Mutational analysis of a nanobody against a DUF4031 domain-containing protein

The target is a DUF4031 domain-containing protein from Pseudomonadota.

Target sequence: MTVYVDTMRAPFRGMVMCHMVADTSEELLAMADRIGVARRWIQKAGTAHEHFDISLSKRQLAVAAGAVEIDRRRLAQLLRAKQHTISARKADTRPS

Starting nanobody (VHH), numbered sequentially along the chain: QVQLVESGGGMVQPGGSLRLSCAASGFTFSDHAMSWVRRAPGKGPEWVSTINGNGGLTSYAESVEGRFTISRDNAKNTLYLQMNSLKPEDTALYYCAKDDEYSPPTGKKYWGQGTQVTVSS

A model of the two together, with the target as the first chain:
Amino acid sequence: MTVYVDTMRAPFRGMVMCHMVADTSEELLAMADRIGVARRWIQKAGTAHEHFDISLSKRQLAVAAGAVEIDRRRLAQLLRAKQHTISARKADTRPS
Amino acid sequence: QVQLVESGGGMVQPGGSLRLSCAASGFTFSDHAMSWVRRAPGKGPEWVSTINGNGGLTSYAESVEGRFTISRDNAKNTLYLQMNSLKPEDTALYYCAKDDEYSPPTGKKYWGQGTQVTVSS
């Protein structure tokens, strides 16, 4: 079970940001608590694309806590895998 | 009102050591990650190190890892940077920063006035 951070991108209000995602919502929220990012800033909660946007300093704390650094291509692969898992679970709970 | 006051800078020879301090007030210090950022002449700001609120996580720029140690004393509302094995390229104005990545709606960063570190032979 893993938390991931991608590469830093264009500034937001003078801050350069990256994405932080995880295999599960529980892992994502636990890392946010640990590095001091308020849970209310979660984006796209409950979807395959749920994430936090974090600064360089928070990114480096996440890495120190075990987050895996990935590039944008690996991020896309991870999000596709999460979407497939979510879709499979929905199919499982539908018709009887 | 957030206030951050850096001190402990000075002039040292290569290989020397300095310990920087940052006195913090106007917020609950233990609730916030704190960072050191430096500005060398003619350059933009460079992140140096960050420590989380309880001090349990630290991280360092590659250029300083193994030489610098960030710490905090939450009872004294004080952030520290122990700098060992100093090199000329460490010469910079060093700032203490309160690291609020999401300060809605403004996105403000809070920095002190800085303390000068000069490393020269």

All structures, and all gains, losses and neutral effects described here, are computed estimates rather than measurements.

Trial 1. N52→M, in CDR2, sharply decreases predicted affinity relative to the starting design, which remains the current lead. Binder N52 hydrogen-bonds to the backbone of target R34, whereas the methionine variant cannot be placed reliably on the target. The longer, nonpolar side chain may fit poorly beside that backbone.

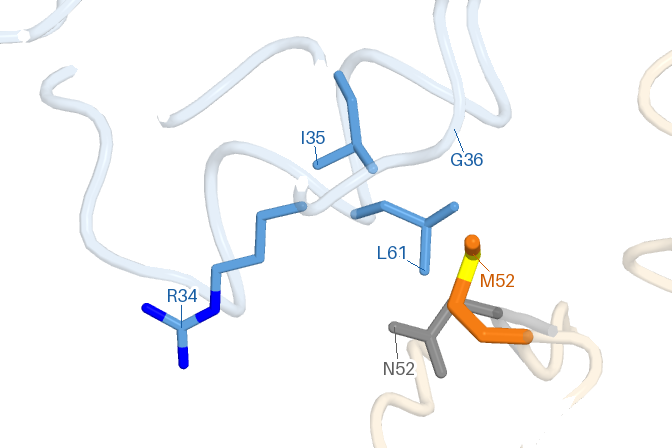
N52→M near target R34, I35, G36 and L61, with the old side chain in gray, the new one in orange and target residues in blue. Dashes in these pictures mark polar contacts in a single prediction; the text follows the consensus of the predictions, so the two can differ.

Trial 2. T50→I, in CDR2, is predicted to be neutral and is not carried forward. The threonine rests against target S57 and L61; isoleucine keeps both contacts and also reaches K58. Both side chains are β-branched, which may explain why this target helix accepts either.

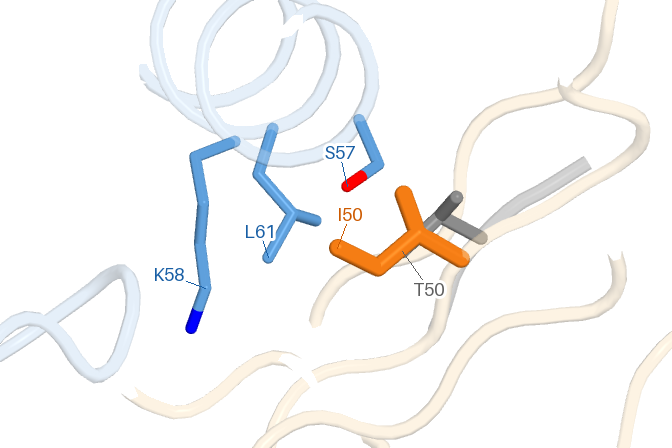
T50→I beside target S57, K58 and L61.

Trial 3. With T58→E + Y102→R, in CDR2 and CDR3, predicted affinity increases, and the variant becomes the current lead. Binder position 58 only grazes target L61 and A64 before and after, and arginine lies against target W41 as tyrosine did. The new contacts appear further along CDR3: binder S103 hydrogen-bonds to target Q43, and binder P105 meets target I54 and S55. The loop may be better seated, although neither mutation can be credited separately.

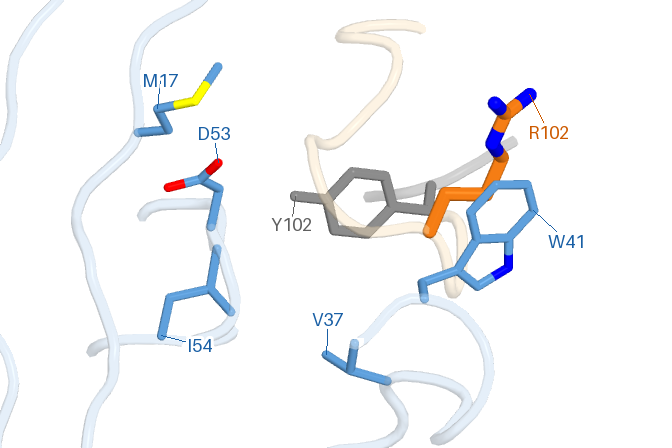
Y102→R with target M17, V37, W41, D53 and I54.

Trial 4. D99→W + R102→Y, both in CDR3, is predicted to be strongly deleterious. In the current lead, D99 hydrogen-bonds to target S57 and contacts target K58, while R102 lies against target W41. The variant yields no dependable binding mode. Since tyrosine at 102 is accommodated in the starting design, the bulky indole replacing a small polar group at 99 is the likelier cause, though it is not tested alone.

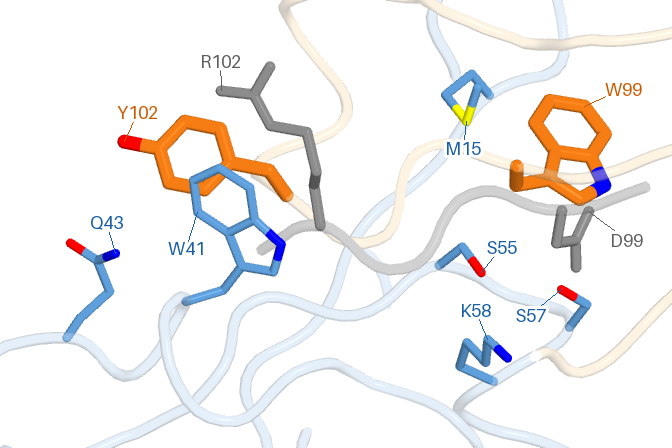
D99→W + R102→Y with target M15, W41, Q43, S55, S57 and K58.

Trial 5. After A33→Y + E101→M, in CDR1 and CDR3, predicted affinity falls steeply. Binder A33 lightly touches target I35, K58 and L61. Binder E101 contacts target A38, shares a backbone-to-backbone hydrogen bond with it, and forms a salt bridge with target R40. No convincing complex is obtained for the variant. Tyrosine might crowd the neighbouring target helices, but the two effects cannot be separated.

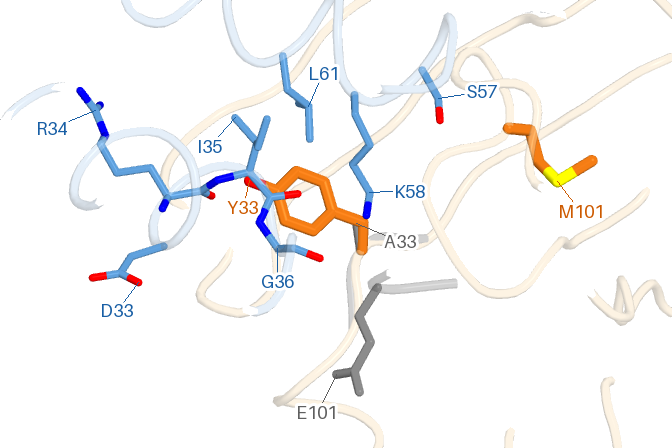
A33→Y + E101→M, overlaid on the earlier design's pose, near target R34, I35, K58 and L61.

Trial 6. E101→K, in CDR3, increases predicted affinity and joins E58 and R102 in the current lead. Lysine preserves the backbone hydrogen bond with target A38, but gives up the packing against A38 and the salt bridge to target R40. These contacts do not explain the gain, though they suggest that a modelled salt bridge need not be worth preserving.

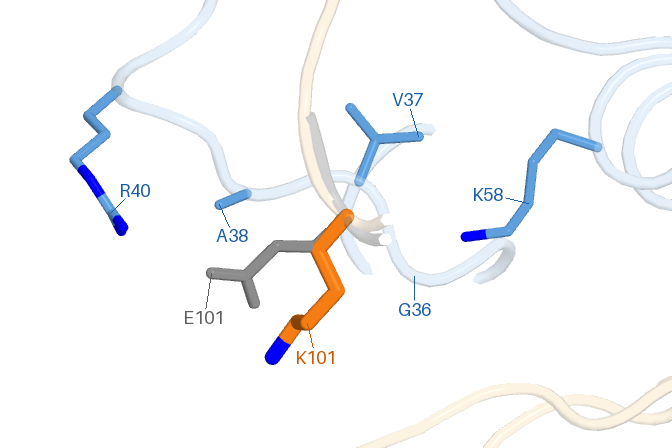
E101→K with target G36, V37, A38, R40 and K58.

Trial 7. S103→I, in CDR3, produces a large decrease in predicted affinity. The serine hydrogen-bonds to target Q43 and the backbone of target D53 while touching target F52. Isoleucine instead makes packing contacts with target V37, W41 and D53, and the backbone bond between binder K101 and target A38 disappears. A larger side chain without a hydroxyl probably both removes polar anchoring and displaces the loop.

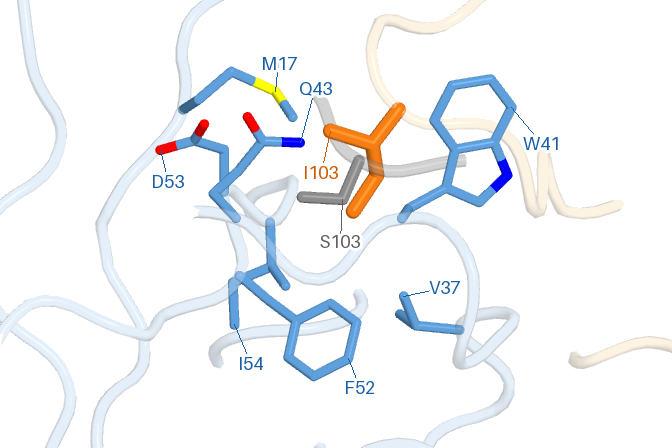
S103→I among target V37, W41, Q43, F52 and D53.

Trial 8. N52→S, in CDR2, leaves predicted affinity essentially unchanged, so the current lead keeps N52. Serine loses the hydrogen bond to the target R34 backbone and only brushes target R34 and L61; binder L57 also loses its packing against target L61 and A64. The bond therefore seems dispensable, which points to size or hydrophobicity as the difficulty with methionine in trial 1.

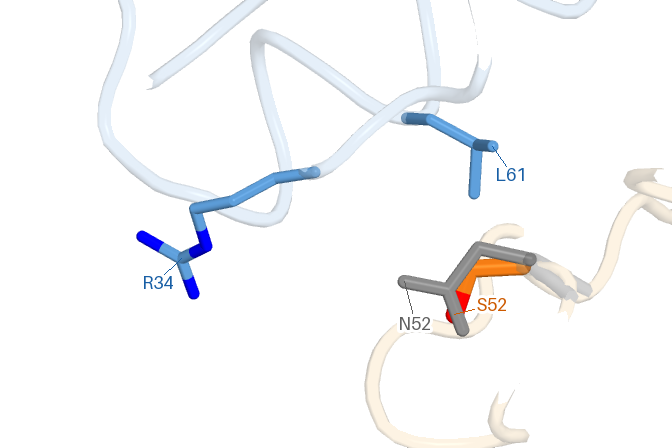
N52→S beside target R34 and L61.

Trial 9. R102→G, in CDR3, is predicted to be deleterious. Glycine retains little of the arginine's contact with target W41. The hydrogen bond from binder S103 to target Q43 is also lost, as is the contact of binder P104 with target M17. A substantial side chain at 102 plausibly covers the indole and steadies the loop, whereas glycine adds flexibility.

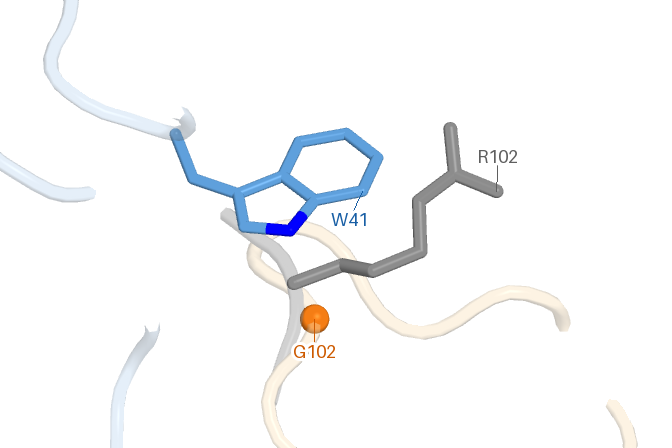
R102→G next to target W41.

Trial 10. With S35→K, in CDR1, predicted affinity falls sharply. Binder S35 makes only marginal contact with target S57, yet the lysine variant has no well-defined position on the target. One possible reason is that a positive charge is poorly accommodated here, where the approaching target could limit its access to water.

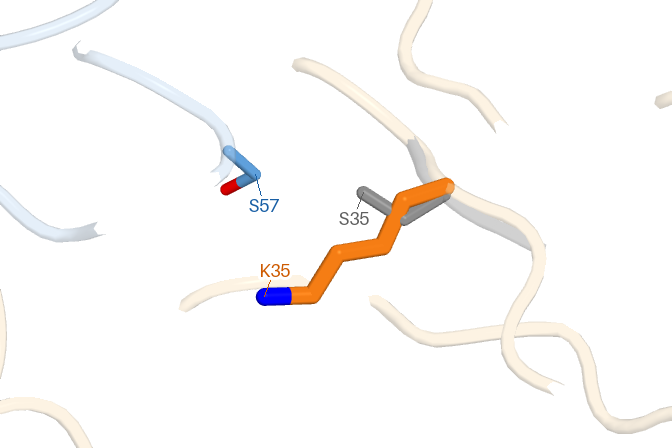
S35→K, overlaid on the earlier design's pose, beside target S57.

Trial 11. S35→Y + E58→D, in CDR1 and CDR2, is predicted to be neutral and is not retained. Tyrosine settles against target S57, while aspartate, like glutamate, merely skims target L61 and A64. Binder T50 and D99 gain hydrogen bonds to target S57 and S55, respectively, and binder S103 gains contact with target W41, all without net benefit. The tolerance of tyrosine suggests that charge, more than bulk, disfavors lysine at 35.

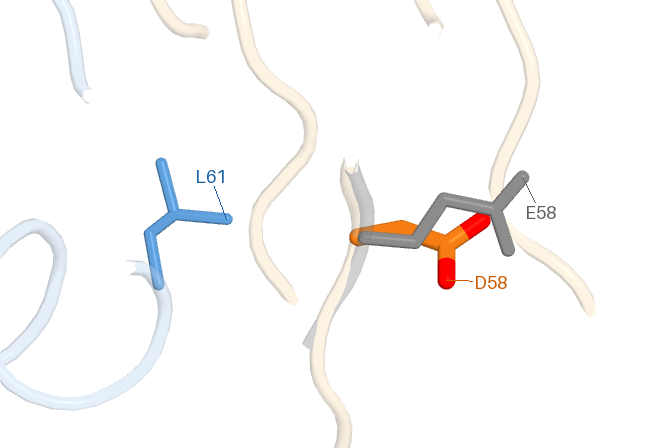
E58→D near target L61.

Trial 12. N52→L, in CDR2, greatly decreases predicted affinity. Leucine exchanges the hydrogen bond to the target R34 backbone for nonpolar contacts with target I35 and L61. In CDR3, P104 gains contact with target F12 and S103 loses its bond to target Q43. Taken with methionine and serine, this suggests that position 52 needs a compact polar residue, and that larger hydrophobic ones disturb how the binder sits.

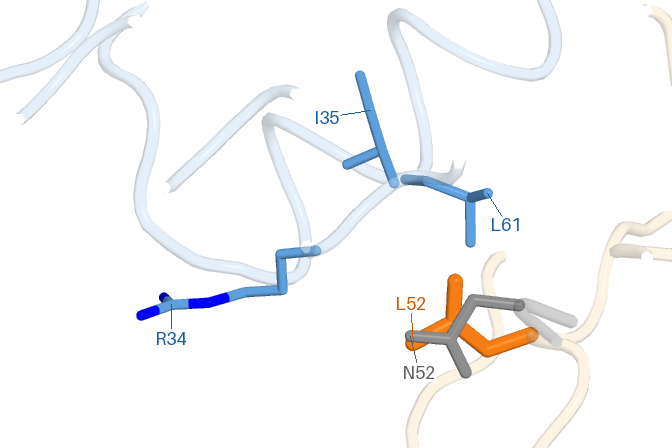
N52→L with target R34, I35 and L61.

Trial 13. P104→N, in CDR3, is predicted to be strongly deleterious. Proline fits against target M17 and D53, whereas asparagine makes only glancing contact with these and target M15. Binder S103 again loses its hydrogen bond to target Q43. The proline ring probably supplies both a packing surface and a backbone constraint that orients the adjacent serine.

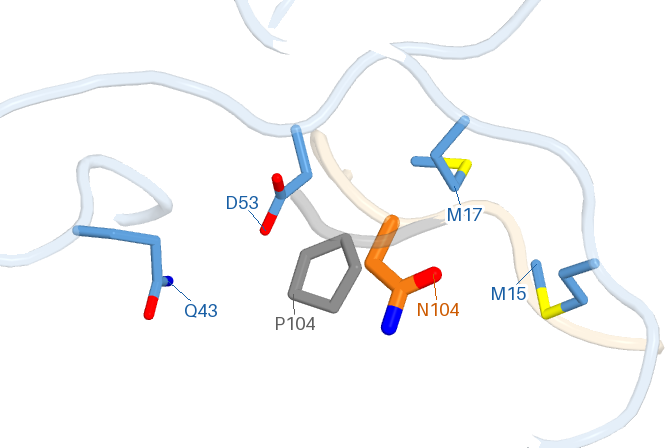
P104→N among target M15, M17, Q43 and D53.

Trial 14. For S59→M + P105→K, in CDR2 and CDR3, predicted affinity falls far below that of the current lead. Binder S59 hydrogen-bonds to the backbone of target Q60 and contacts target Q60 and L61, while binder P105 rests on target I54 and S55. The variant cannot be modelled in a reliable complex. Loss of the hydroxyl, replacement of the rigid ring by a flexible cation, or both could be responsible.

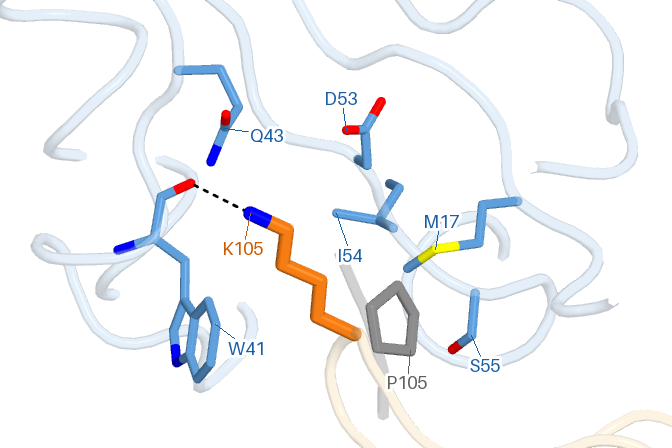
P105→K with target W41, Q43, D53, I54 and S55.

Trial 15. E58→M + S103→R, in CDR2 and CDR3, causes a large fall in predicted affinity. Binder position 58 remains at the fringe of target L61 and A64. Arginine forms a salt bridge with target D53, but forfeits the serine's hydrogen bonds to target Q43 and the D53 backbone, along with its contact with target F52. Trial 7 makes position 103 the likelier source of the loss, although a contribution from M58 is not excluded.

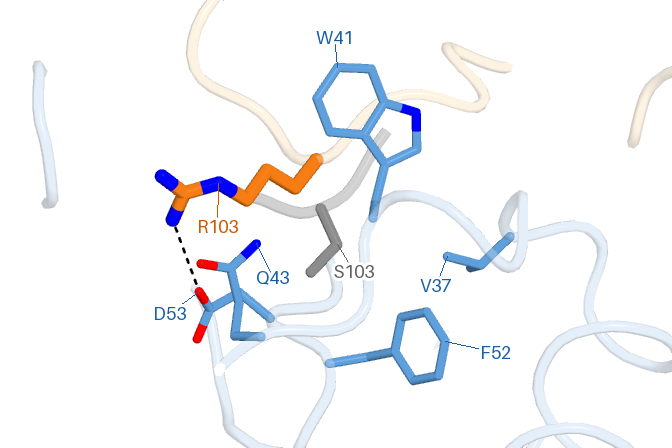
S103→R among target V37, W41, Q43, F52 and D53.

Trial 16. With P104→D, in CDR3, predicted affinity decreases steeply. The proline's contacts with target M17 and D53 give way to no persistent contact at all, and binder S103 loses its bond to target Q43. Repulsion from target D53 may contribute, but uncharged asparagine also fares badly, so loss of the proline is the simpler explanation.

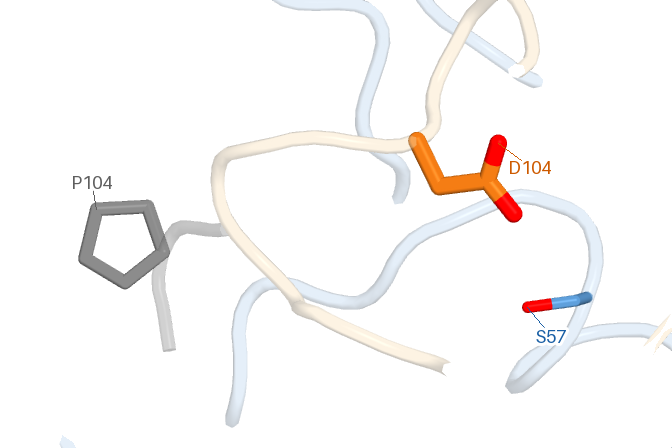
P104→D, with the old binder overlaid on the new pose and target S57 drawn.

Trial 17. L57→F + K101→E, in CDR2 and CDR3, is predicted to be highly deleterious. Binder L57 occupies a nonpolar helical patch formed by target L61, A64 and A65, and binder K101 bonds through its backbone to target A38. No trustworthy arrangement emerges for the variant. Restoring glutamate reverses the beneficial mutation of trial 6, so any additional penalty from the larger aromatic ring is uncertain.

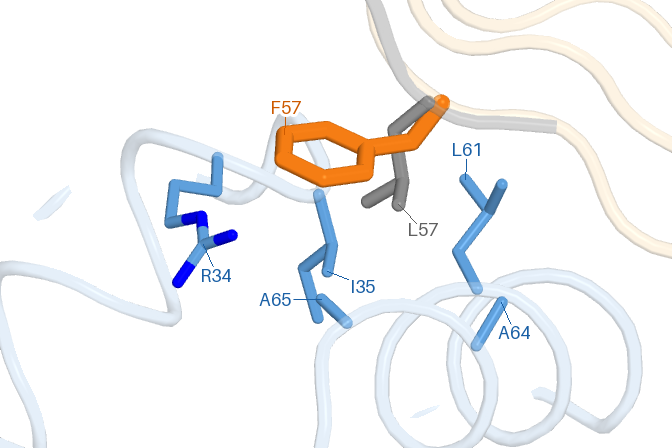
L57→F beside target R34, I35, L61, A64 and A65.

Trial 18. L57→V + S103→W, in CDR2 and CDR3, sharply lowers predicted affinity. The mutations alter both the leucine lying on target L61, A64 and A65 and the serine bonded to target Q43 and D53, and the resulting binding mode is uncertain. Poor tolerance of tryptophan would agree with the other large replacements at 103, though the shorter valine might also fall short of its patch.

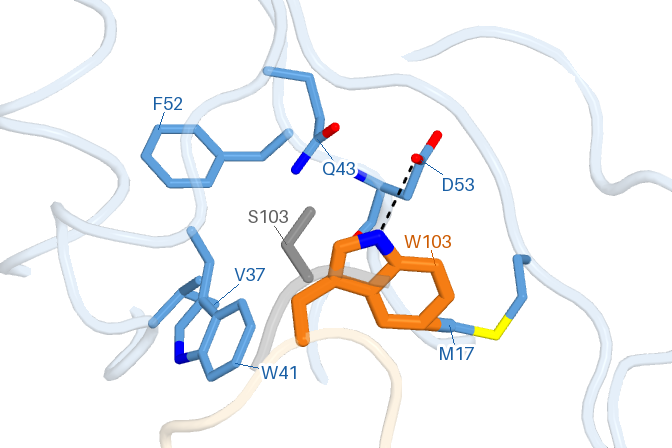
S103→W among target M17, V37, W41, Q43, F52 and D53.

Trial 19. T50→K, in CDR2, is predicted to be strongly deleterious. Threonine sits against target S57 and L61, while the lysine variant cannot be positioned with confidence. Because isoleucine is tolerated, loss of the hydroxyl is an unlikely cause. More plausibly, a long cationic side chain is ill suited to a site beside target L61 and the like-charged K58.

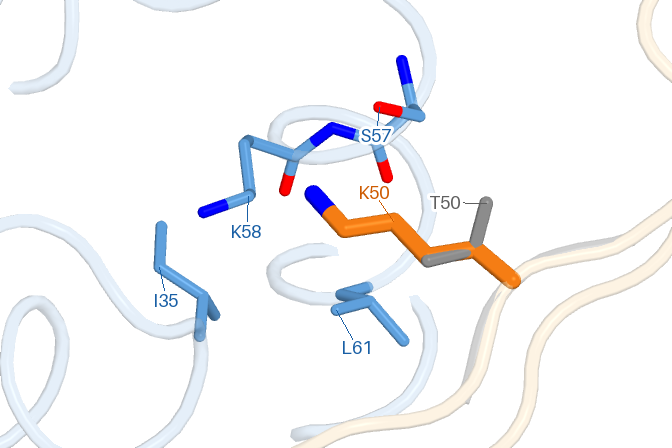
T50→K, overlaid on the earlier design's pose, with target I35, S57, K58 and L61.

The best design overall is that of trial 6, which carries T58→E + E101→K + Y102→R. Its predicted affinity is far higher than that of the starting design, and its interface is modelled with moderate confidence.

Final sequence: QVQLVESGGGMVQPGGSLRLSCAASGFTFSDHAMSWVRRAPGKGPEWVSTINGNGGLESYAESVEGRFTISRDNAKNTLYLQMNSLKPEDTALYYCAKDDKRSPPTGKKYWGQGTQVTVSS

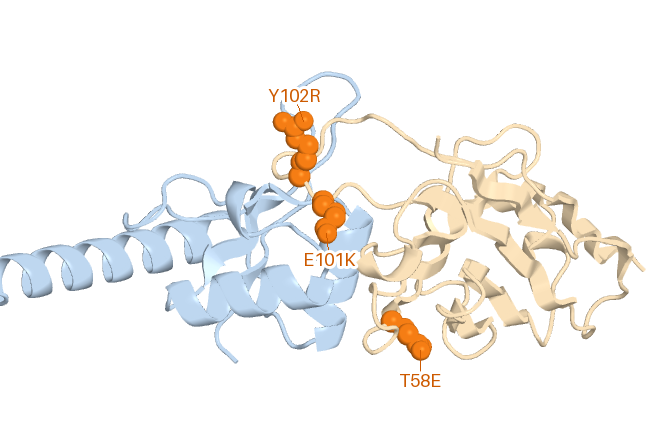
The whole final complex, with the target in pale blue, the binder in pale orange and the side chains that differ from the start as orange spheres.

Against this target, the predictions favor a precisely shaped CDR3. Binder position 103 calls for a small hydrogen-bonding residue, serine, directed at target Q43 and the D53 backbone, followed by proline at 104 against target M17 and D53. Position 102 is better served by a substantial side chain, such as arginine, on target W41 than by glycine. At 101, whose backbone pairs with target A38, lysine is preferred to glutamate. Binder D99, which forms a salt bridge with target K58 in the final model, and binder P105, on target I54 and S55, complete the loop's contacts, although neither is varied alone.

Along the target helix that runs from L56 to A65, the favored design presents framework W47, a compact uncharged residue at 50 (threonine or isoleucine), nonpolar L57 and hydrogen-bonding S59; of these, only position 50 is tested individually. Binder position 52, near target R34, suits a small polar residue, either asparagine or serine. The predictions argue against lysine at binder positions 35 and 50, larger hydrophobic residues at 52, bulky residues at 103 and polar replacements for P104. An added contact is a poor guide by itself, since several variants gain one while their predicted affinity stays level or falls.